# Designing a nanobody against the calponin-homology domain of Nuclear anchorage protein 1

The starting design is a 116-residue nanobody that rests against helices from either end of its target, the calponin-homology domain of Caenorhabditis elegans Nuclear anchorage protein 1.

Target sequence: KAQKNTFTRWINFHLEEHSSSGRIEDLFEDIRDGVLLCHLIEVLTGEALAVHKGRVSKRVHHIANLTTALTVLRRRGLELINNNAADIADGNPRIVLGLIWQIILHFQ

Starting nanobody: EVQLVESGGGLVQPGRSLTLSCAASGFTVSGNPVGWYRQAPGKQRELVAAINDDLILYADSVKGRFTISRDNAKNSIYLQMNSLRPEDTALYYCAAWLGATLRRYWGQGTQVTVSS

In silico complex, binder last:
Amino acid sequence: KAQKNTFTRWINFHLEEHSSSGRIEDLFEDIRDGVLLCHLIEVLTGEALAVHKGRVSKRVHHIANLTTALTVLRRRGLELINNNAADIADGNPRIVLGLIWQIILHFQ
Amino acid sequence: EVQLVESGGGLVQPGRSLTLSCAASGFTVSGNPVGWYRQAPGKQRELVAAINDDLILYADSVKGRFTISRDNAKNSIYLQMNSLRPEDTALYYCAAWLGATLRRYWGQGTQVTVSS
Repeated sequence: KAQKNTFTRWINFHLEEHSSSGRIEDLFEDIRDGVLLCHLIEVLTGEALAVHKGRVSKRVHHIANLTTALTVLRRRGLELINNNAADIADGNPRIVLGLIWQIILHFQ
Repeated sequence: EVQLVESGGGLVQPGRSLTLSCAASGFTVSGNPVGWYRQAPGKQRELVAAINDDLILYADSVKGRFTISRDNAKNSIYLQMNSLRPEDTALYYCAAWLGATLRRYWGQGTQVTVSS
């Protein structure tokens, strides 16, 4: 819980620099569609990512966004052990927290 | 002011064990990510281990031999180093990530030398 709150604040701090991004309110739910993760990566890397922003939550769009995000991170040198788009789309807390921790360690 | 003070380094023979300690002040080790880095001569500083609540990460080169832990009551961070090898020789730094930006703070380092 303390870890969830710390990561949420860190993500939202960076998302403030994104001109069109929303914010994390509930990390394990709000990361699932991949939109905020892609926005975070755009801020951290300066790259533009192709993001699917449907108003209806569709798993195929979530997987596409998450795959885009993971691909960029791996290209930047993150190993992302045991991370895949499906588990993040499911909102698995351990997988999500592990992913965010690896991102923090890489970019801080 | 934030301070991290390492201790416990020294000269040890290969195969032996050593425990490093880091006394933290200006923040609490509970609720904040903390870790250990090391820097061998002529090499870049590298992450050895990090702990954030129940998430622990170790460098591949130390998995199974090193254990990171903390004592919240003493506001301290530890690195138990077992089965030490000459390639573990380095200056070891305690680190913490603090605030909304998770800015990384460093200690001064403690030298570990593994030599037969």

Numbering runs sequentially along each chain, with no antibody scheme. In the binder's CDR2 loop, Ala50, Asn52 and Leu55 gather around target Trp101, with the latter two also reaching target Gln3 and Phe7. CDR3 lies across target Trp10, Phe13, Ile104, Leu105 and Gln108.

All structures and binding effects here are computed, and none has been checked in the lab. Each mutant is compared with the parent sequence, the best design up to that point.

1. What do Trp97→Phe and Thr101→Ser do in CDR3? Predicted binding is much stronger, and both replacements enter the parent sequence. Phe97 keeps tryptophan's contacts with target Leu105 and Gln108. Ser101 still meets target Phe13 and Gln108, and adds a backbone hydrogen bond to target Trp10. Elsewhere, binder Asp54 gains a hydrogen bond to target Gln3, and binder Ala100 reaches target Phe13. Smaller side chains may help the loop settle, though neither can be credited alone.

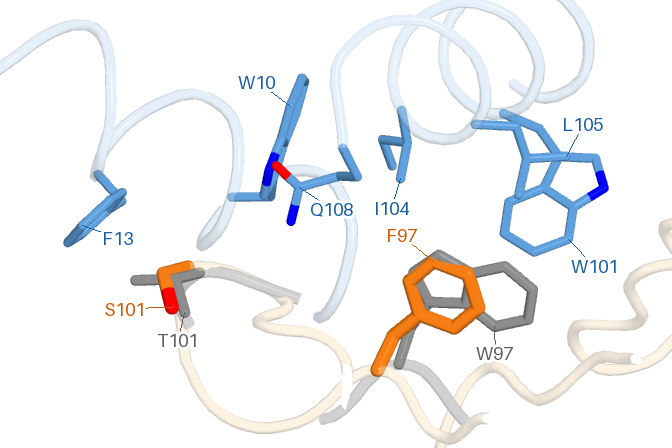
Thr101→Ser and Trp97→Phe near target Trp10, Phe13, Leu105 and Gln108, with old side chains gray, new ones orange and target residues blue. These views use one predicted model apiece and draw its polar contacts as dashes; some don't hold up in repeat predictions, and the text doesn't count them.

2. What about Leu57→Lys in CDR2 with Ala100→Val in CDR3? The predicted effect is positive, and both are kept. Lys57 stays against target Leu105 but gives up target Gln102, while binder Leu47 loses touch with that same leucine. The larger Val100 covers target Arg9 as well as Phe13, a plausible but unisolated source of the gain.

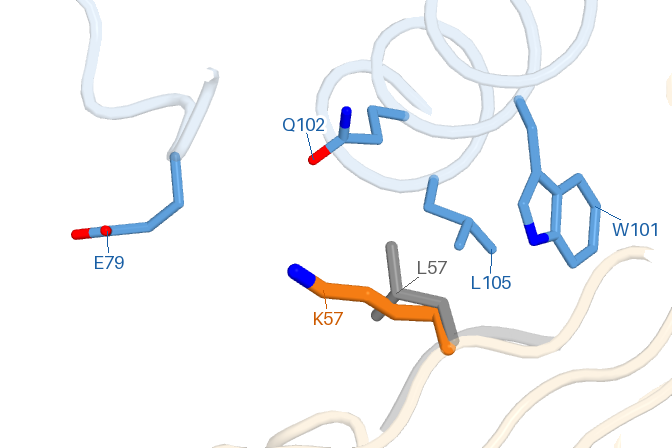
Leu57→Lys near target Glu79, Trp101, Gln102 and Leu105.

3. How do Leu55→Trp in CDR2 and Phe97→Ile in CDR3 fare? Predicted binding is far weaker. The mutant cannot be placed reliably on the target. In the parent sequence, Leu55 nestles among target Gln3, Phe7, Leu97 and Trp101, where tryptophan may be too bulky. Isoleucine might also cover target Leu105 less well than a ring does.

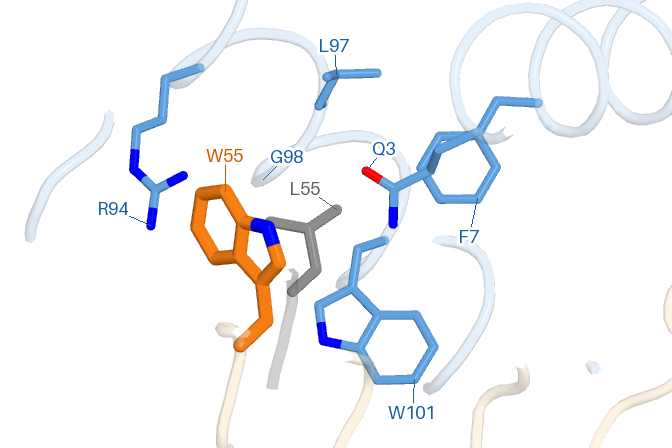
Leu55→Trp among target Gln3, Phe7, Leu97 and Trp101.

4. What happens with Val100→Ser and Ser101→Pro in CDR3? The predicted effect is strongly negative. No trustworthy complex emerges, so the explanation rests on the old contacts. Serine offers target Arg9 and Phe13 less nonpolar surface than valine, while proline constrains a backbone that was hydrogen-bonded to target Trp10 and Gln108.

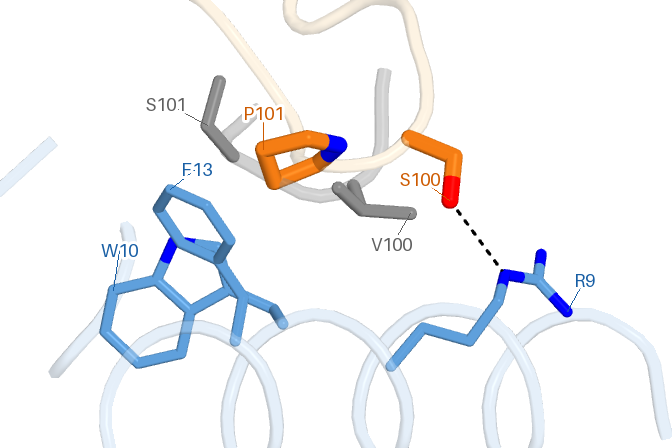
Val100→Ser and Ser101→Pro beside target Arg9, Trp10 and Phe13.

5. What follows from Asp54→Ser in CDR2 and Arg104→Asn in CDR3? Binding is predicted to weaken. Ser54 loses aspartate's salt bridge to target Arg94 and hydrogen bond to target Gln3. Asn104 only grazes target Gln108, whose backbone the arginine bonded. The nanobody shifts, forming hydrogen bonds elsewhere but drawing its Leu55 away from target Gln3 and Phe7. The lost polar links may have held it in register.

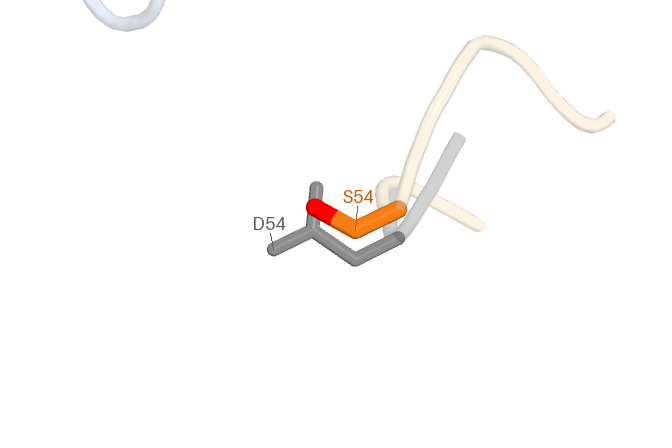
Asp54→Ser with the old binder overlaid on the new pose, and no target residue near enough to draw.

6. How does CDR3 respond to Ser101→Arg and Leu102→Lys? Predicted binding becomes much weaker. The modelled placement is too uncertain to read new contacts from. The old residues lay against target Trp10, Phe13 and Ile104, a hydrophobic patch that probably suits a pair of long, positive side chains poorly.

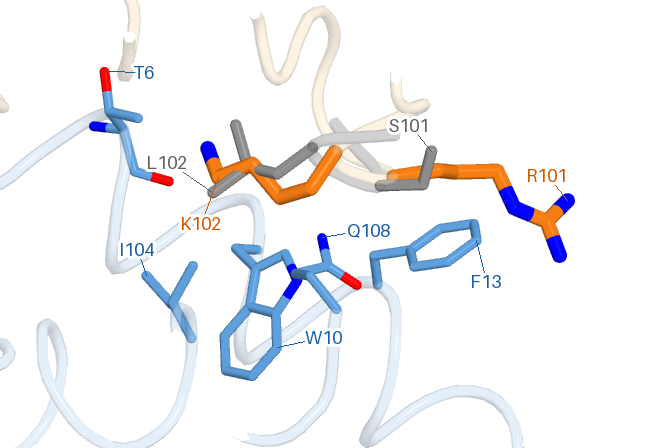
Ser101→Arg and Leu102→Lys overlaid on the earlier design's pose, near target Trp10, Phe13, Ile104 and Gln108.

7. What does Gly31→Ser do in CDR1? Predicted binding is essentially unchanged, and the parent sequence stays. Neither residue makes lasting contact with the target. Hydrogen bonds from binder Asp54 to target Gln3 and from binder Leu102 to target Gln108 drop out at no evident cost.

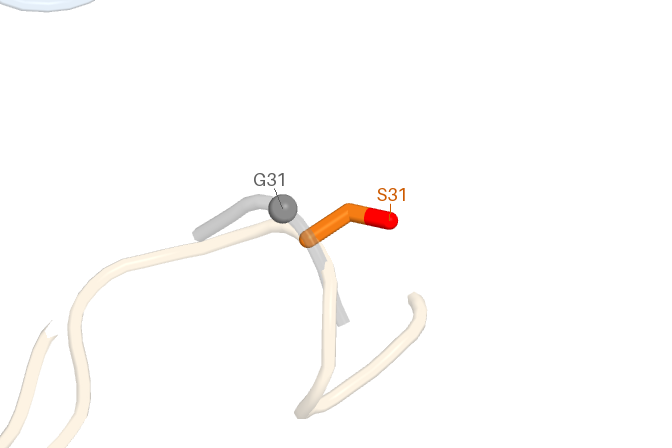
Gly31→Ser, with no target residue close enough to show.

8. What if Lys57→Leu and Ser101→Thr restore those starting residues? The predicted effect is large and negative. Leu57 regains target Gln102, binder Leu47 returns to target Leu105, and Thr101 keeps serine's contacts with target Trp10, Phe13 and Gln108. These contacts do not explain the decline.

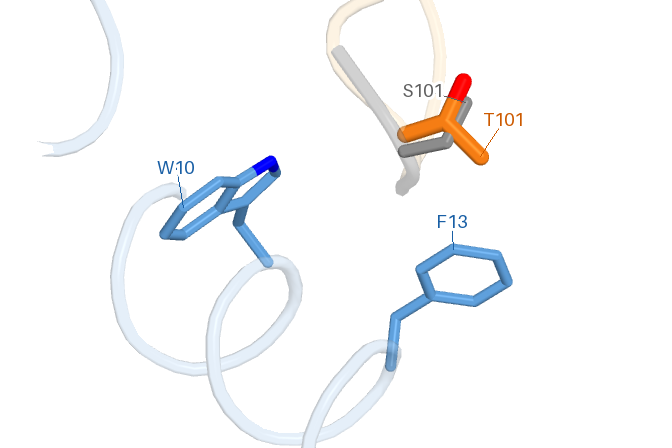
Ser101→Thr beside target Trp10 and Phe13.

9. How do Ala50→Trp and Asp53→Phe play out in CDR2? They make predicted binding far weaker. The model finds no convincing arrangement for the complex. Ala50 sat against target Trp101 and Leu105, where a large ring may lack room. Asp53 only brushed target Gln3, but its replacement could contribute too.

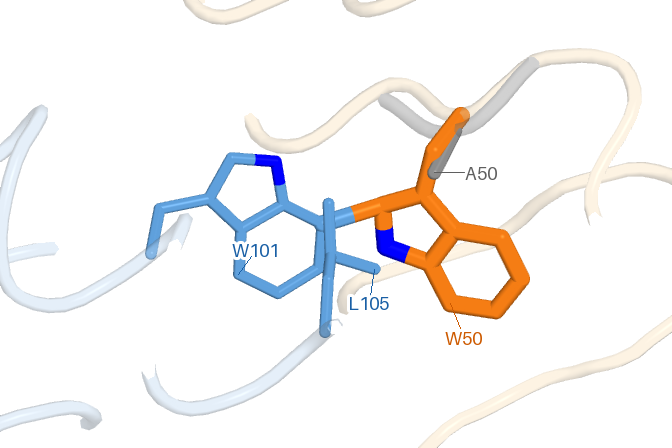
Ala50→Trp beside target Trp101 and Leu105.

10. What comes of Ile51→Asp in CDR2 and Ser101→Asp in CDR3? The predicted effect is about neutral, and neither is kept. Binder position 51 hardly meets target Trp101 either way. Asp101 retains contact with target Phe13 and the backbone bond to target Trp10. Binder residues 101 and 102 lose their backbone bonds to target Gln108, perhaps offset by a new one from binder Leu55 to target Trp101.

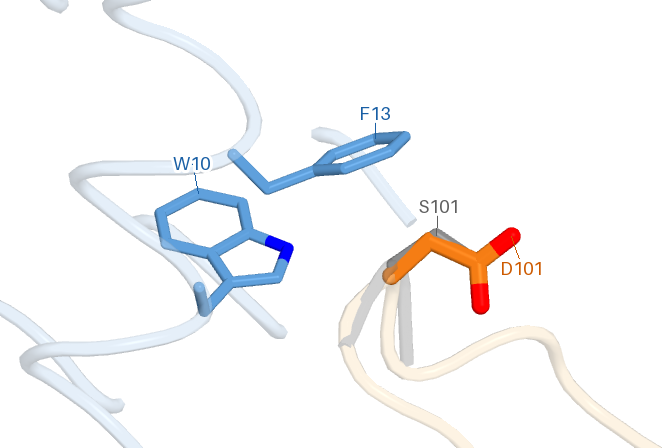
Ser101→Asp beside target Trp10 and Phe13.

11. What does Asn52→Ile change in CDR2? Predicted binding is stronger, and this mutant becomes the parent sequence. Asparagine touched target Trp101 and made a backbone hydrogen bond to target Gln3. Isoleucine trades that bond for packing across target Gln3, Thr6, Phe7 and Trp101, suggesting that this partly aromatic surface prefers a nonpolar partner. Binder Pro33 also reaches target Thr6, and binder Asp53 bonds to the backbone of target Gln3.

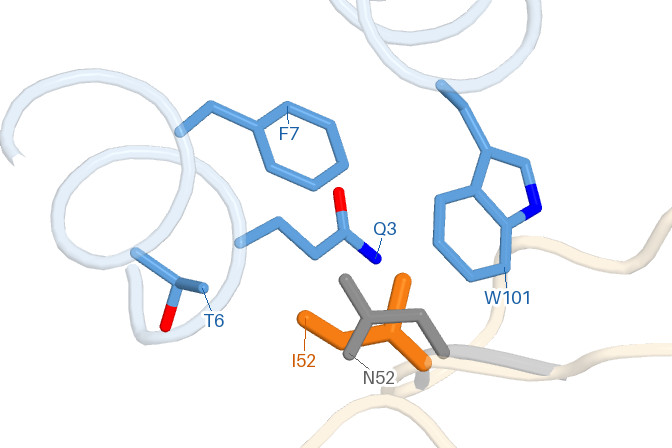
Asn52→Ile among target Gln3, Thr6, Phe7 and Trp101.

12. What about pairing Asp54→Ser with Ser101→Thr? The predicted effect is negative. Ser54 merely skims target Gln3 and Arg94, without aspartate's hydrogen bond or salt bridge. Thr101 stays on target Phe13 but loses the backbone bonds to target Trp10 and Gln108. Either loss could matter.

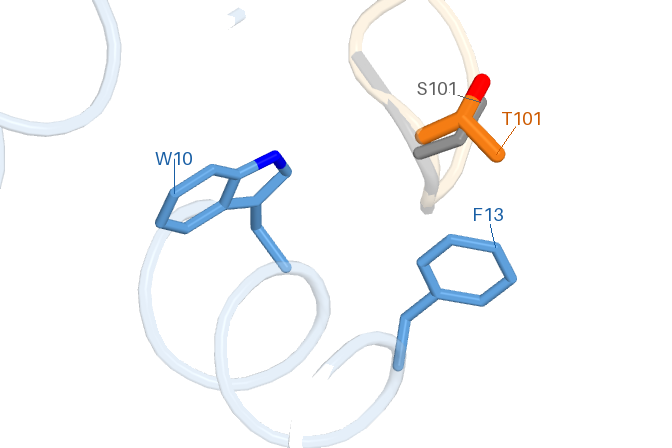
Ser101→Thr next to target Trp10 and Phe13.

13. How does Leu102→Val fare in CDR3? Predicted binding is much weaker. Leucine spanned target Thr6, Trp10 and Ile104, whereas valine meets target Trp10 and Phe13 and makes a backbone bond to target Gln108. Nearby, binder Phe97 leaves target Leu105, binder Val100 leaves target Phe13, and binder Ser101 loses its bond to target Trp10. Leucine's longer reach appears to seat the whole loop.

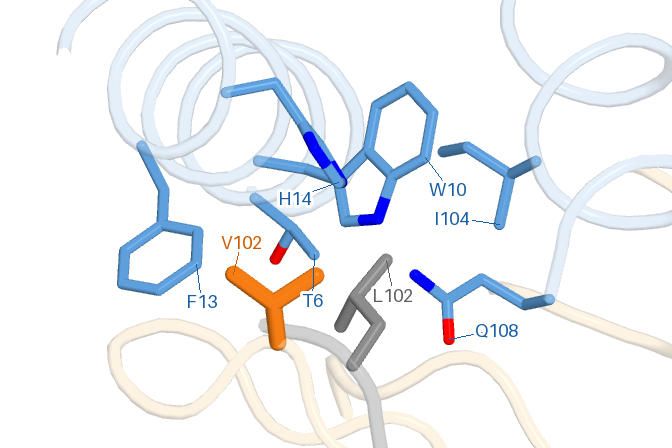
Leu102→Val near target Thr6, Trp10, Phe13, Ile104 and Gln108.

14. What happens with Ile52→Thr in CDR2 and Phe97→His in CDR3? The predicted effect is sharply negative. Thr52 keeps target Phe7 and Trp101 but loses target Gln3 and Thr6, and His97 scarcely reaches target Leu105 and Gln108. Both replacements are more polar, and a new salt bridge from binder Lys57 to target Glu79 apparently cannot repay the lost packing.

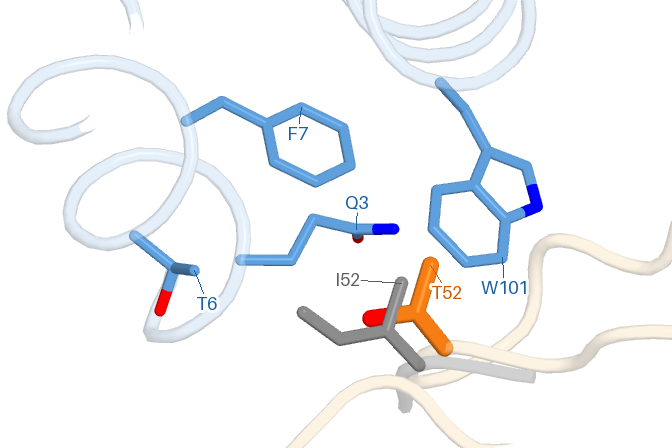
Ile52→Thr among target Gln3, Thr6, Phe7 and Trp101.

15. What does Ser101→Pro do alone? Predicted binding is far weaker. Proline still touches target Phe13, but the backbone bonds to target Trp10 and Gln108 disappear. Binder Val100 also lifts off target Arg9 and Phe13, and binder Leu102 off target Thr6. With its rigid ring and no backbone NH, proline probably distorts the loop.

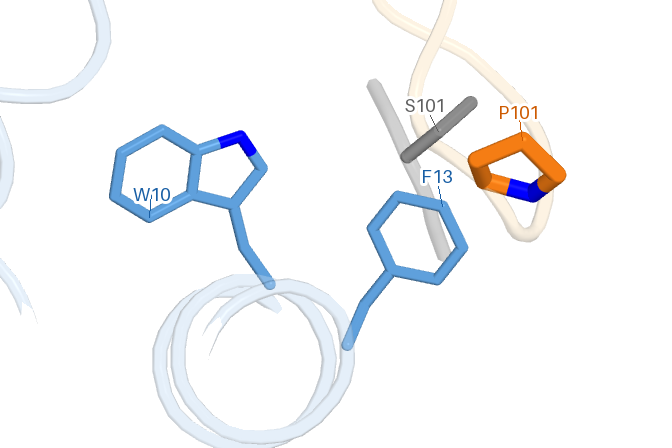
Ser101→Pro beside target Trp10 and Phe13.

16. How do Ala50→Trp and Ile52→Phe combine in CDR2? Their predicted effect is strongly negative. Both rings keep their predecessors' target partners, and Phe52 adds a backbone bond to target Gln3. However, binder Pro33 loses target Thr6, and binder Asp53 loses its bond to target Gln3. Crowding is possible, though the contacts alone hardly explain so large a drop.

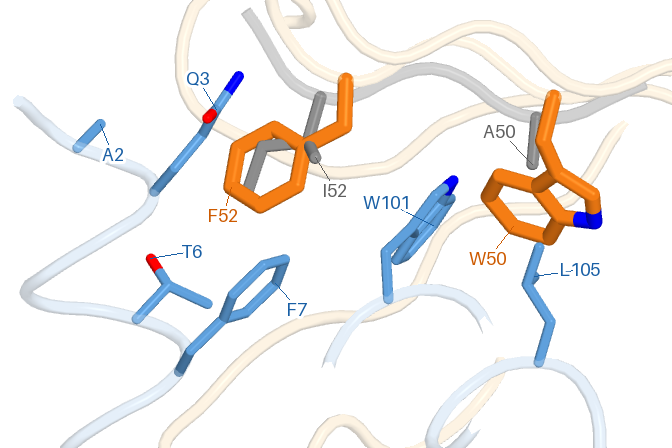
Ala50→Trp and Ile52→Phe near target Gln3, Thr6, Phe7, Trp101 and Leu105.

The best design overall is mutant 11, which carries Asn52→Ile, Leu57→Lys, Trp97→Phe, Ala100→Val and Thr101→Ser. Its interface is confidently modelled, and its predicted binding is much stronger than the starting design's.

Final nanobody: EVQLVESGGGLVQPGRSLTLSCAASGFTVSGNPVGWYRQAPGKQRELVAAIIDDLIKYADSVKGRFTISRDNAKNSIYLQMNSLRPEDTALYYCAAFLGVSLRRYWGQGTQVTVSS

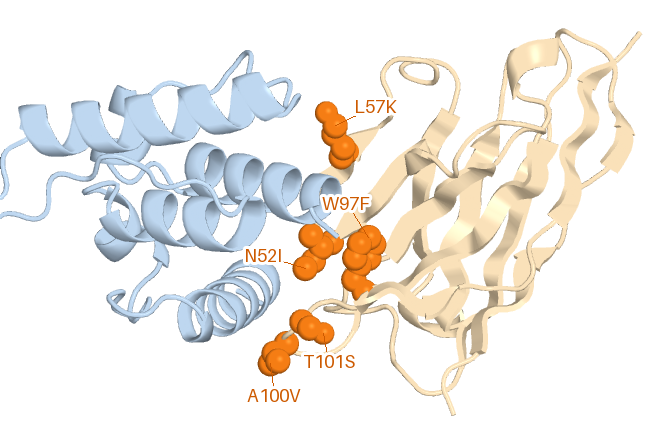
The final complex, with the target pale blue, the binder pale orange and side chains that differ from the start as orange spheres.

The predictions favor well-sized hydrophobic side chains on this target's aromatic surfaces. The clearest cases are binder Ile52 against target Phe7 and Trp101, and binder Leu102 against target Trp10 and Ile104. Paired replacements suggest, less directly, keeping the binder's small Ala50, aliphatic Leu55 and Val100, and aromatic Phe97.

Around that core, they favor an acidic residue at binder position 54, facing target Arg94, and serine at binder position 101, with its backbone free to bond to target Trp10 and Gln108. Aspartate also appears tolerated at 101. In the binder, they argue against proline at 101 and valine at 102. On paired evidence, they also discourage bulky rings in CDR2, polar replacements at 52 and 97, threonine at 101, and positive charges at 101 and 102.